The target is a bacterial deaminase, or possibly one domain of it, and the binder is a 64-residue minibinder.

Target sequence: MTLTQILTDRAPRPMGPYSQAVRLGDMIFVSGQLPLDERGNLIGSGDIRIQTKAVLENLGTILKEAGSSLEKVAKTTVFLANLDDFVAMNEVYAHMFSSPYPARSTVEVSRFPGHILIEIDCIALA

Starting binder sequence: SEDDYPDLTEDDKDKIIEIFEGMPSPDPNDFYDHMDAAEEISKELGKPWLQVGMFLVHKYLLGQ

Structure prediction before any mutation:
């Protein structure tokens, strides 16, 4: 069983030694997404609701390239700059998924660069 | 074909360096200072924040 790279120009490209996503068997592992467009422009600077939507849309775009979708996500990890944004994040997040919801961890990180408020990675079924 | 900074011309890179070195107090060894500086520079030049930021990081932190 080998890792297969997944890469699409419709989401931010990797700018380091990592893949946008990889497939291993029936599972897809997607790198943490930031609220950026495919060129790396920041979307929704300082706005947690706009940023949450942008991040989840990037995950969806990458999953689509892999033949998957947000409906097949099994696990998310949500990194917040400030846990005070949890309720606002969760309101947007709830509209992007449906039952059965993915397993989830939500944590506060020490720092993001710029006006980034959120990062989300995921594991999905192929 | 495309390098690590597909939306940055060599002229853009020269301008990024000029603006960055003219800014007060960025620590050239601090990743966050580069990415914070990149926010200002990207707005001024109309270039993508991530590409500007990673160009600065590669040049000053990694010596590229």

The site lies in target loops: R13 and M15 in one stretch, L36, R39 to L42 and S45 in another, and R111 to I116 in a third. The binder meets it mainly through helices 2 and 3 and its N-terminal loop. All structures and effects on binding described here are computed predictions, not measurements.

The first mutant is Y32F+Q51D. In the starting binder, Y32 in helix 2 lies against target R111, F112 and P113, and Q51 in helix 3 hydrogen-bonds to the backbone of target R39. The modelled interface improves, and the mutant becomes the current lead. F32 keeps the same neighbours, D51 forms a salt bridge with target R13, and binder E39 gains contacts with target L42, S45 and the H115 backbone. The new charge pair may help, although neither swap is tested alone.

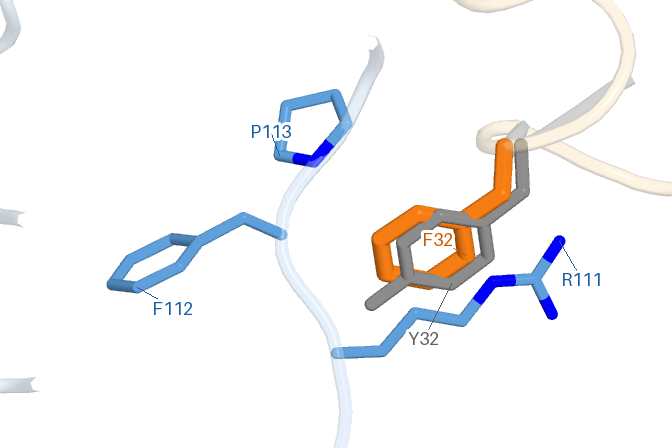
Y32F beside target R111, F112 and P113, with the old side chain gray, the new one orange and target residues blue. The close-ups each come from a single predicted structure, whose polar contacts are dashed; the text follows the consensus of the predictions, so the two can differ.

F32I+L50K alters that phenylalanine along with binder L50, which touches target R13, M15 and G40 and shares a backbone hydrogen bond with G40. The result is a large predicted loss, and the binder cannot be placed reliably. A charge beside target M15, the missing aromatic ring or both could be responsible.

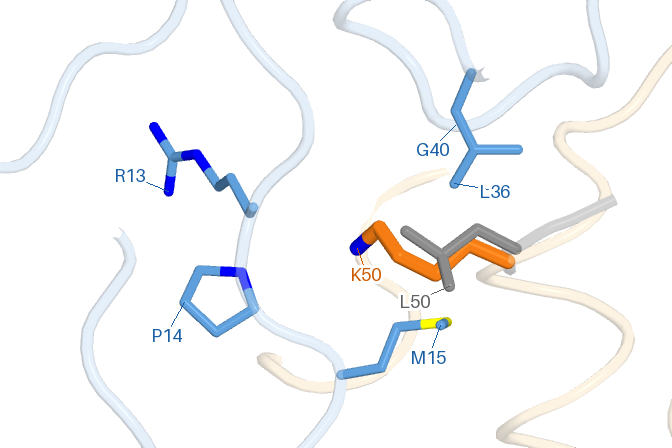
L50K with target R13, P14, M15, L36 and G40.

In P6K+F32Y, the loop proline resting on target R13 becomes lysine, and tyrosine returns beside target R111 to P113. This mutant comes out behind in the prediction. Y32 retains the ring's contacts, but K6 finds no stable partner, and the salt bridge from binder D7 to target R39 disappears, as does the bond from binder E39 to the target H115 backbone. A flexible, positive residue plausibly unsettles a loop that faces arginines.

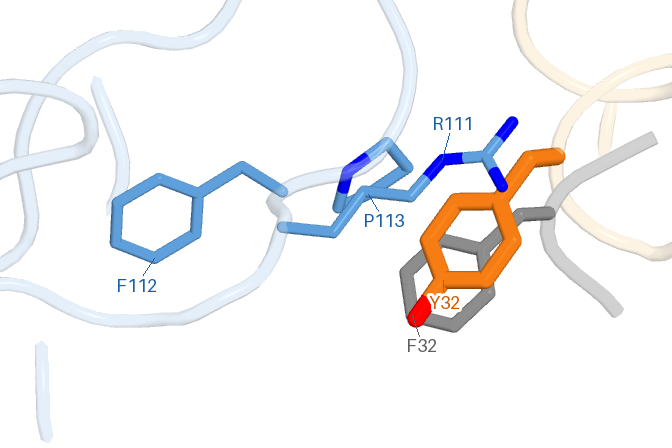
F32Y against target R111, F112 and P113.

D33F+M54L changes an aspartate that grazes target R111 and a methionine that contacts target M15. The pair is predicted to be neutral and is not kept. L54 still reaches target M15, while F33 makes no lasting contact. Binder F31 leaves target P113, and binder E39 loses its bond to the target H115 backbone. Leucine appears to be an adequate nonpolar substitute at position 54.

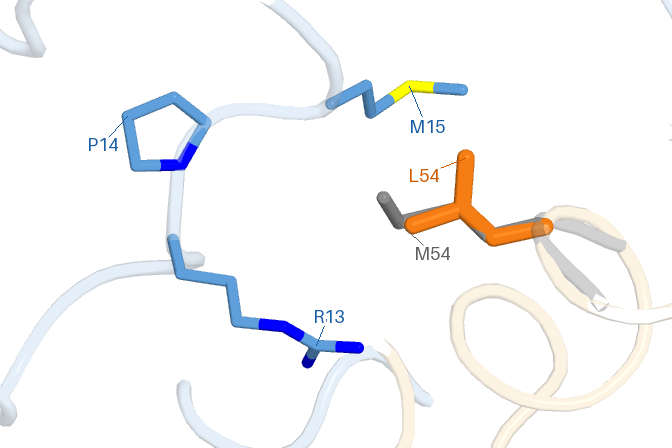
M54L near target R13, P14 and M15.

D7Q+P48Y replaces the aspartate paired with target R39 and the proline lying against target R39 and G40. The modelled interface deteriorates sharply, leaving no dependable binding geometry. Both swaps affect the same target loop, and the proline may also shape the entry into helix 3, but their effects cannot be separated.

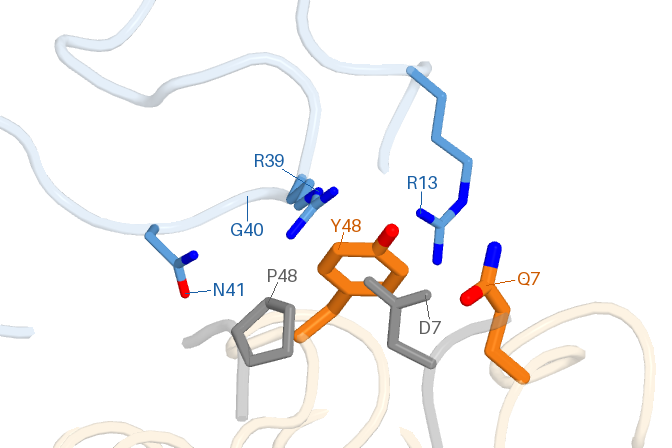
P48Y and D7Q with target R13, R39, G40 and N41.

F32Y+D51R adds a hydroxyl to the ring beside target R111 to P113 and reverses the charge that pairs with target R13. The mutant falls far behind in the prediction, and its placement is uncertain. Because Y32 is compatible with a defined interface in other designs, repulsion between binder R51 and target R13 is the more likely cause.

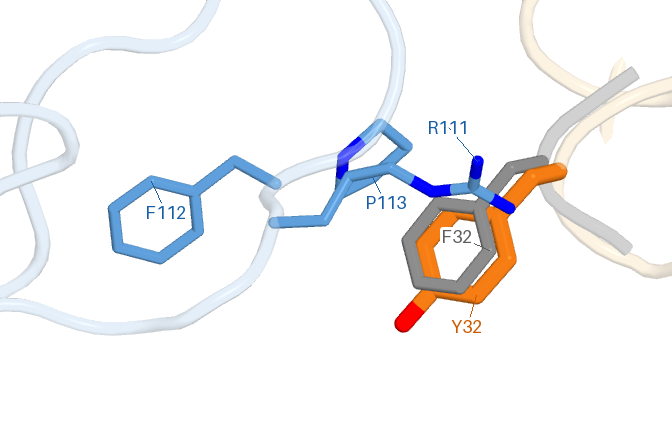
F32Y alongside target R111, F112 and P113.

E39D+L50I shortens the binder glutamate that contacts target L42 and hydrogen-bonds to target S45 and H115, and reshapes the leucine beside target R13, M15 and G40. It is predicted to be deleterious. D39 reaches only target H115, and I50 keeps target M15 and G40 but loses R13. Length and branching thus seem to matter even when chemical character is conserved.

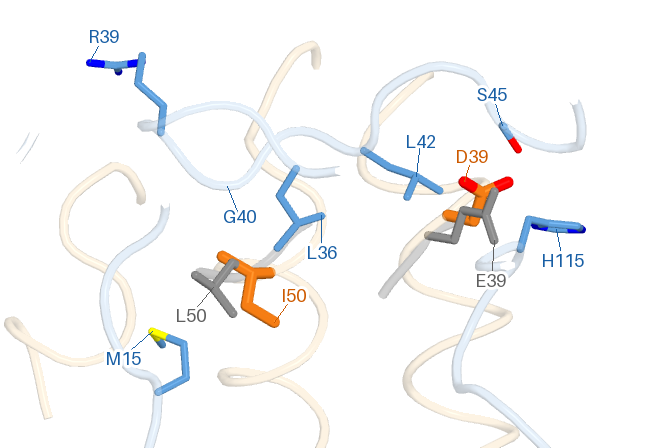
L50I and E39D with target M15, G40, L42, S45 and H115 among the residues drawn.

F32L+L50R removes the ring facing target R111 to P113 and puts arginine at the leucine position next to target R13 and M15. The combination is expected to reduce affinity. L32 no longer touches target F112, and binder F31 loses target P113. R50 hydrogen-bonds to the backbone of target R13 and P14, but brings its positive charge close to that of R13, while binder D4 loses its backbone bond there. Repulsion and poorer packing probably outweigh the new bonds.

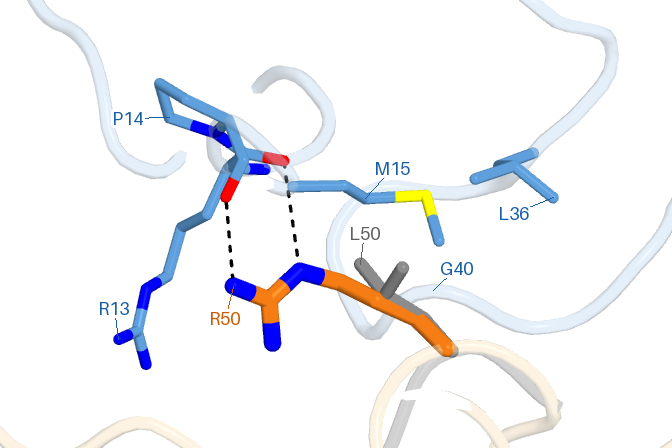
L50R among target R13, P14, M15, L36 and G40.

D30N+P48L involves two binder loop residues: D30, in marginal contact with target R111, and P48, against target R39 and G40. A large predicted loss follows, with no well-defined complex. Since D30 contributes little direct contact, the proline swap is the stronger suspect, though removing a negative charge near target R111 may also count.

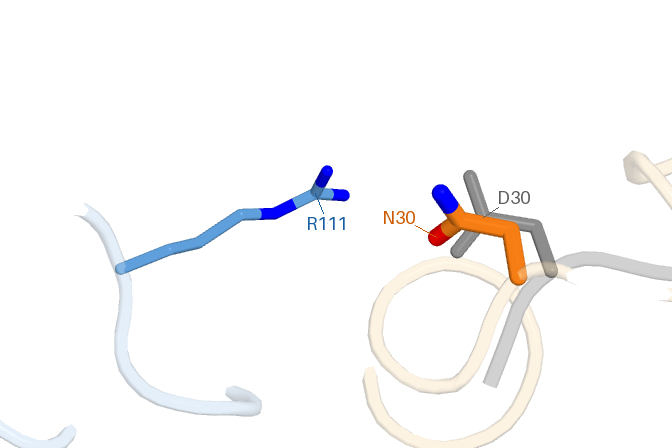
D30N near target R111, with the mutant laid onto the earlier design's pose.

D36E+W49Y lengthens the binder aspartate bonded to the backbone of target G114 and exchanges the tryptophan that covers target L36, L42, P113 and I116. The modelled interface deteriorates. E36 only brushes target G114. Y49 keeps target L36, L42 and a backbone bond to G40 but loses P113 and I116, and binder P48 slips off target R39 and G40. A polar hydroxyl may suit this hydrophobic patch poorly, and the lost bond to target G114 may add to the cost.

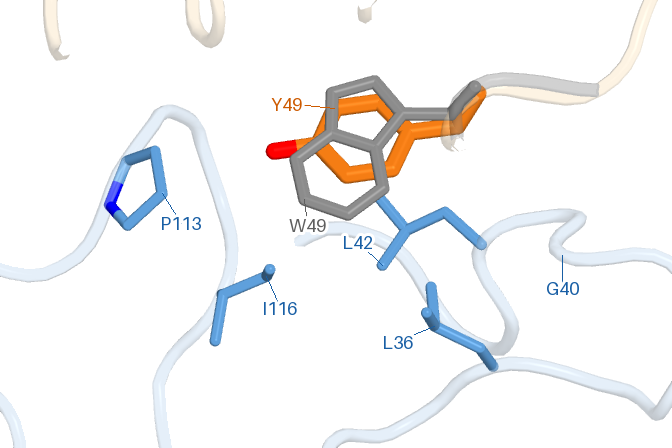
W49Y with target L36, G40, L42, P113 and I116.

F32Y+L50A combines tyrosine at the ring position beside target R111 to P113 with truncation of the leucine touching target R13, M15 and G40. The prediction puts it behind the current lead. Y32 has the same partners as F32, whereas A50 holds only target G40, including the backbone bond. This suggests that the bond needs the support of a side chain large enough to reach target M15.

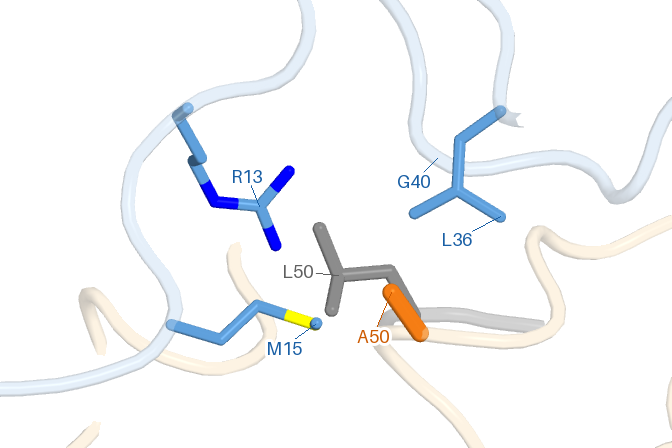
L50A facing target R13, M15, L36 and G40.

D7W+W49F replaces the salt-bridge partner of target R39 and shrinks the ring that covers target L36, L42, P113 and I116. The outcome is a predicted gain, and both swaps pass into the current lead. W7 lies against target R39, F49 keeps the former contacts except target I116, and binder E39 gains target G114. An indole can stack on arginine, and phenylalanine fits a nonpolar patch without adding a hydroxyl, so either swap could contribute.

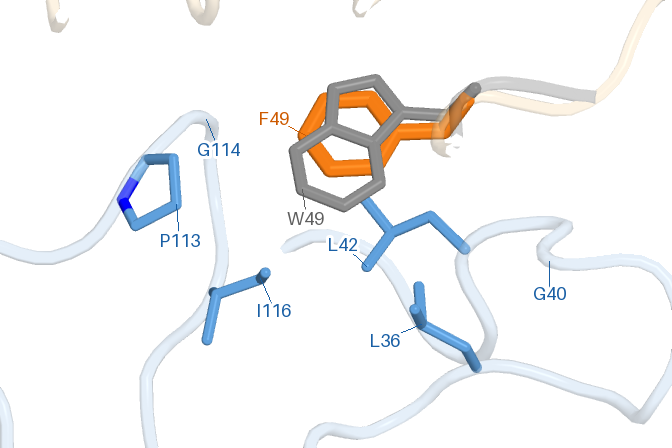
W49F with target L36, G40, L42, P113, G114 and I116.

E39D+K47I shortens the glutamate that now spans target L42, S45, G114 and H115, and changes a loop lysine that skims target N41. It is predicted to be strongly deleterious. D39 again retains only target H115, and I47 remains peripheral. Binder P6, W7 and F49 lose target R13, R39 and P113, respectively, although binder K43 gains target S45 and binder P48 gains target N41. Both D39 mutants are consistent with a need for glutamate's reach.

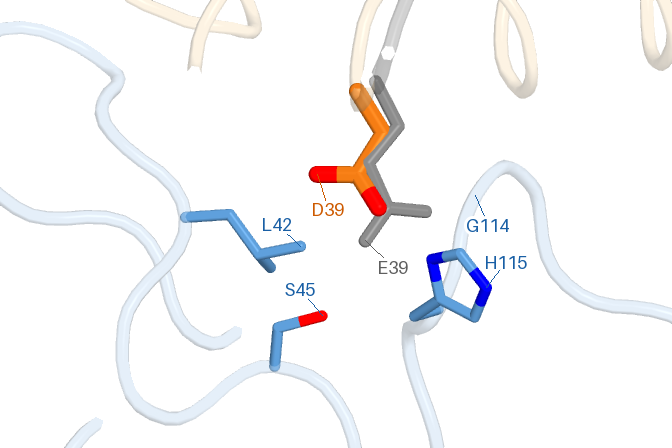
E39D beside target L42, S45, G114 and H115.

P48T+F49K alters the proline on target R39 and G40 together with the adjacent ring on target L36, L42 and P113. Affinity is expected to fall markedly, and no reliable bound arrangement emerges. Burying lysine among nonpolar residues is probably costly, and the loss of proline may compound this.

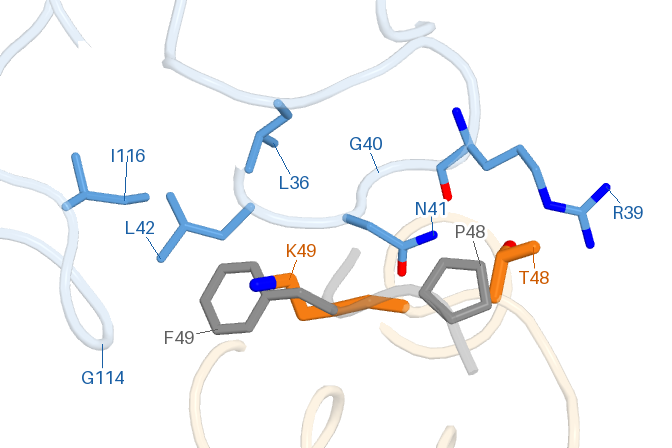
F49K and P48T with target L36, R39 to L42, G114 and I116.

F32Y+F49W restores the starting aromatics in place of the phenylalanines that contact target R111 to P113 and target L36, L42 and P113. The mutant shows a predicted loss. Y32 keeps its neighbours and W49 regains target I116, while binder E39 loses target G114. These small contact changes do not readily explain the result.

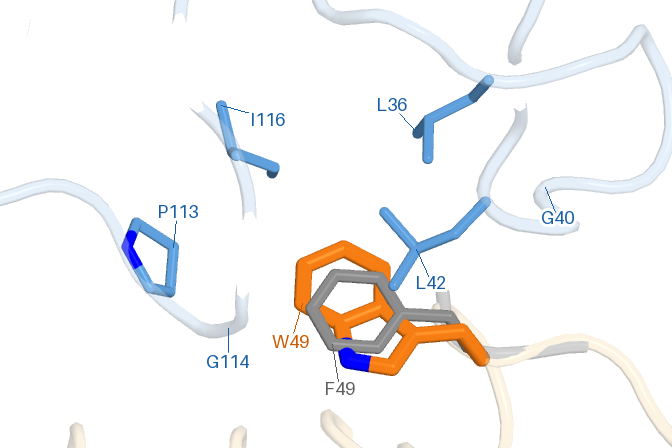
F49W amid target L36, G40, L42, P113, G114 and I116.

P6T+D36T places threonine at the proline touching target R13 and at binder D36, which in the current lead pairs with target R111 and bonds to the target G114 backbone. The modelled interface deteriorates. Neither threonine makes a persistent contact, so the likely reason is that interactions are removed with nothing to replace them.

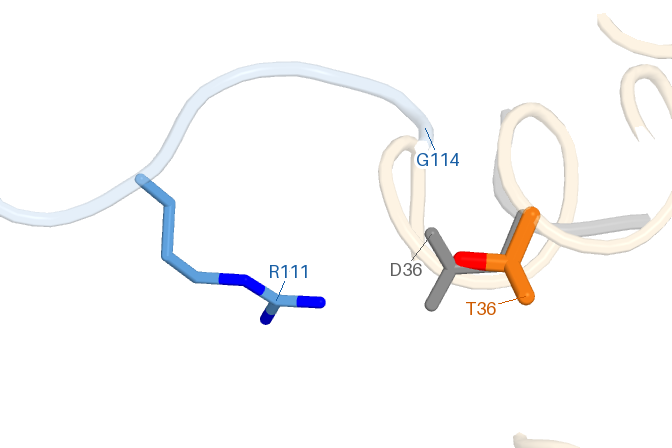
D36T near target R111 and G114.

M35F+K43M changes two residues of helix 2, the methionine against target P113 and a lysine with no stable target partner. The prediction is essentially unchanged, and the current lead stands. F35 still contacts target P113, M43 stays unengaged, and binder E39 loses target G114. Position 35 apparently tolerates a larger nonpolar group.

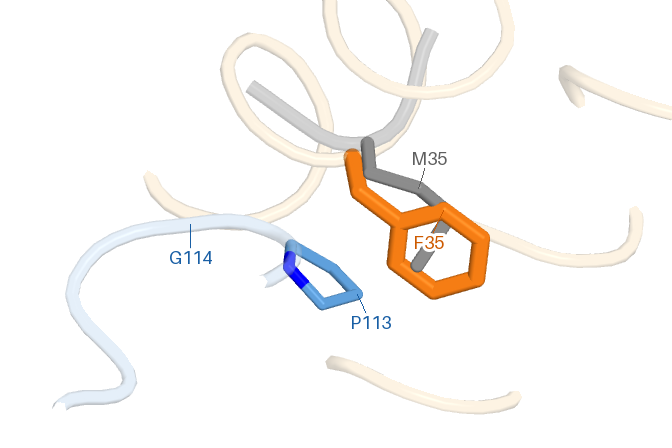
M35F next to target P113 and G114.

H34L+D36L puts leucine at a histidine with no regular target contact and at the aspartate engaging target R111 and G114. The mutant comes out ahead in the prediction and becomes the current lead. Binder L36 rests on target G114 without the former polar bonds, and L34 makes no steady contact. Binder P48 gains target N41, while binder F32 loses target P113 and binder E39 loses target G114. Nonpolar packing against glycine or leucine's preference for helices may explain the gain, but neither swap is isolated.

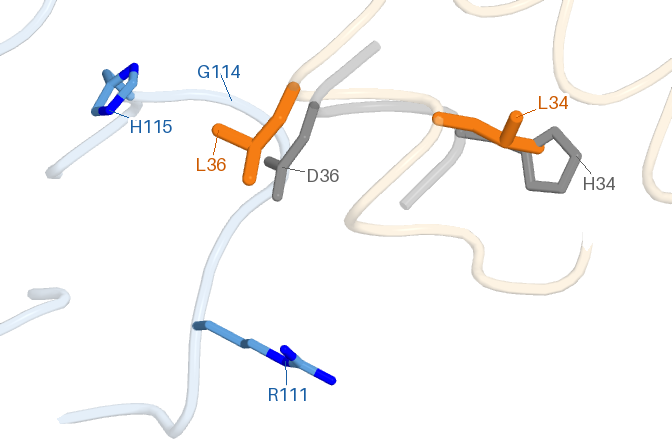
D36L and H34L with target R111, G114 and H115.

This last mutant is the best design overall. It carries D7W+Y32F+H34L+D36L+W49F+Q51D, has a confidently modelled interface, and is far ahead of the starting binder in the prediction.

Final binder sequence: SEDDYPWLTEDDKDKIIEIFEGMPSPDPNDFFDLMLAAEEISKELGKPFLDVGMFLVHKYLLGQ

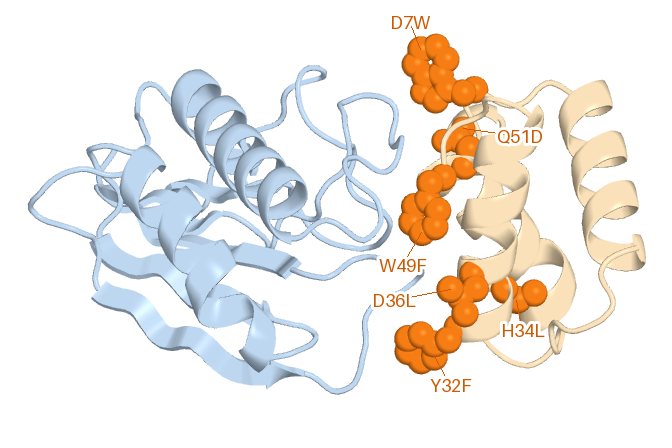
The final complex, with the target pale blue, the binder pale orange and side chains that differ from the start as orange spheres.

Taken together, the predictions favor a largely nonpolar binder face with well-placed acidic residues, although every preference is inferred from paired swaps. Around the start of helix 3, they favor proline at 48 against target R39 to N41, phenylalanine at 49 on the patch formed by target L36, L42, P113 and I116, and leucine at 50 against target R13 and M15. The backbones of positions 49 and 50 both bond to target G40. Aspartate at 51 pairs with target R13, and either methionine or leucine at 54 covers target M15.

On helix 2, the favored residues are phenylalanine at 32 for target R111 and F112, nonpolar side chains at 31 and 35 for target P113, leucine at 36 for target G114 (introduced with leucine at 34), and glutamate at 39, long enough to reach both target S45 and H115. In the N-terminal loop, proline at 6 and tryptophan at 7 lie against target R13 and R39. The predictions disfavor designs that put positive charge at binder positions 6, 49, 50 or 51, replace the proline at 6 or 48, shorten the side chain at 39 or 50, remove the ring at 32, or use tyrosine at 32 or 49.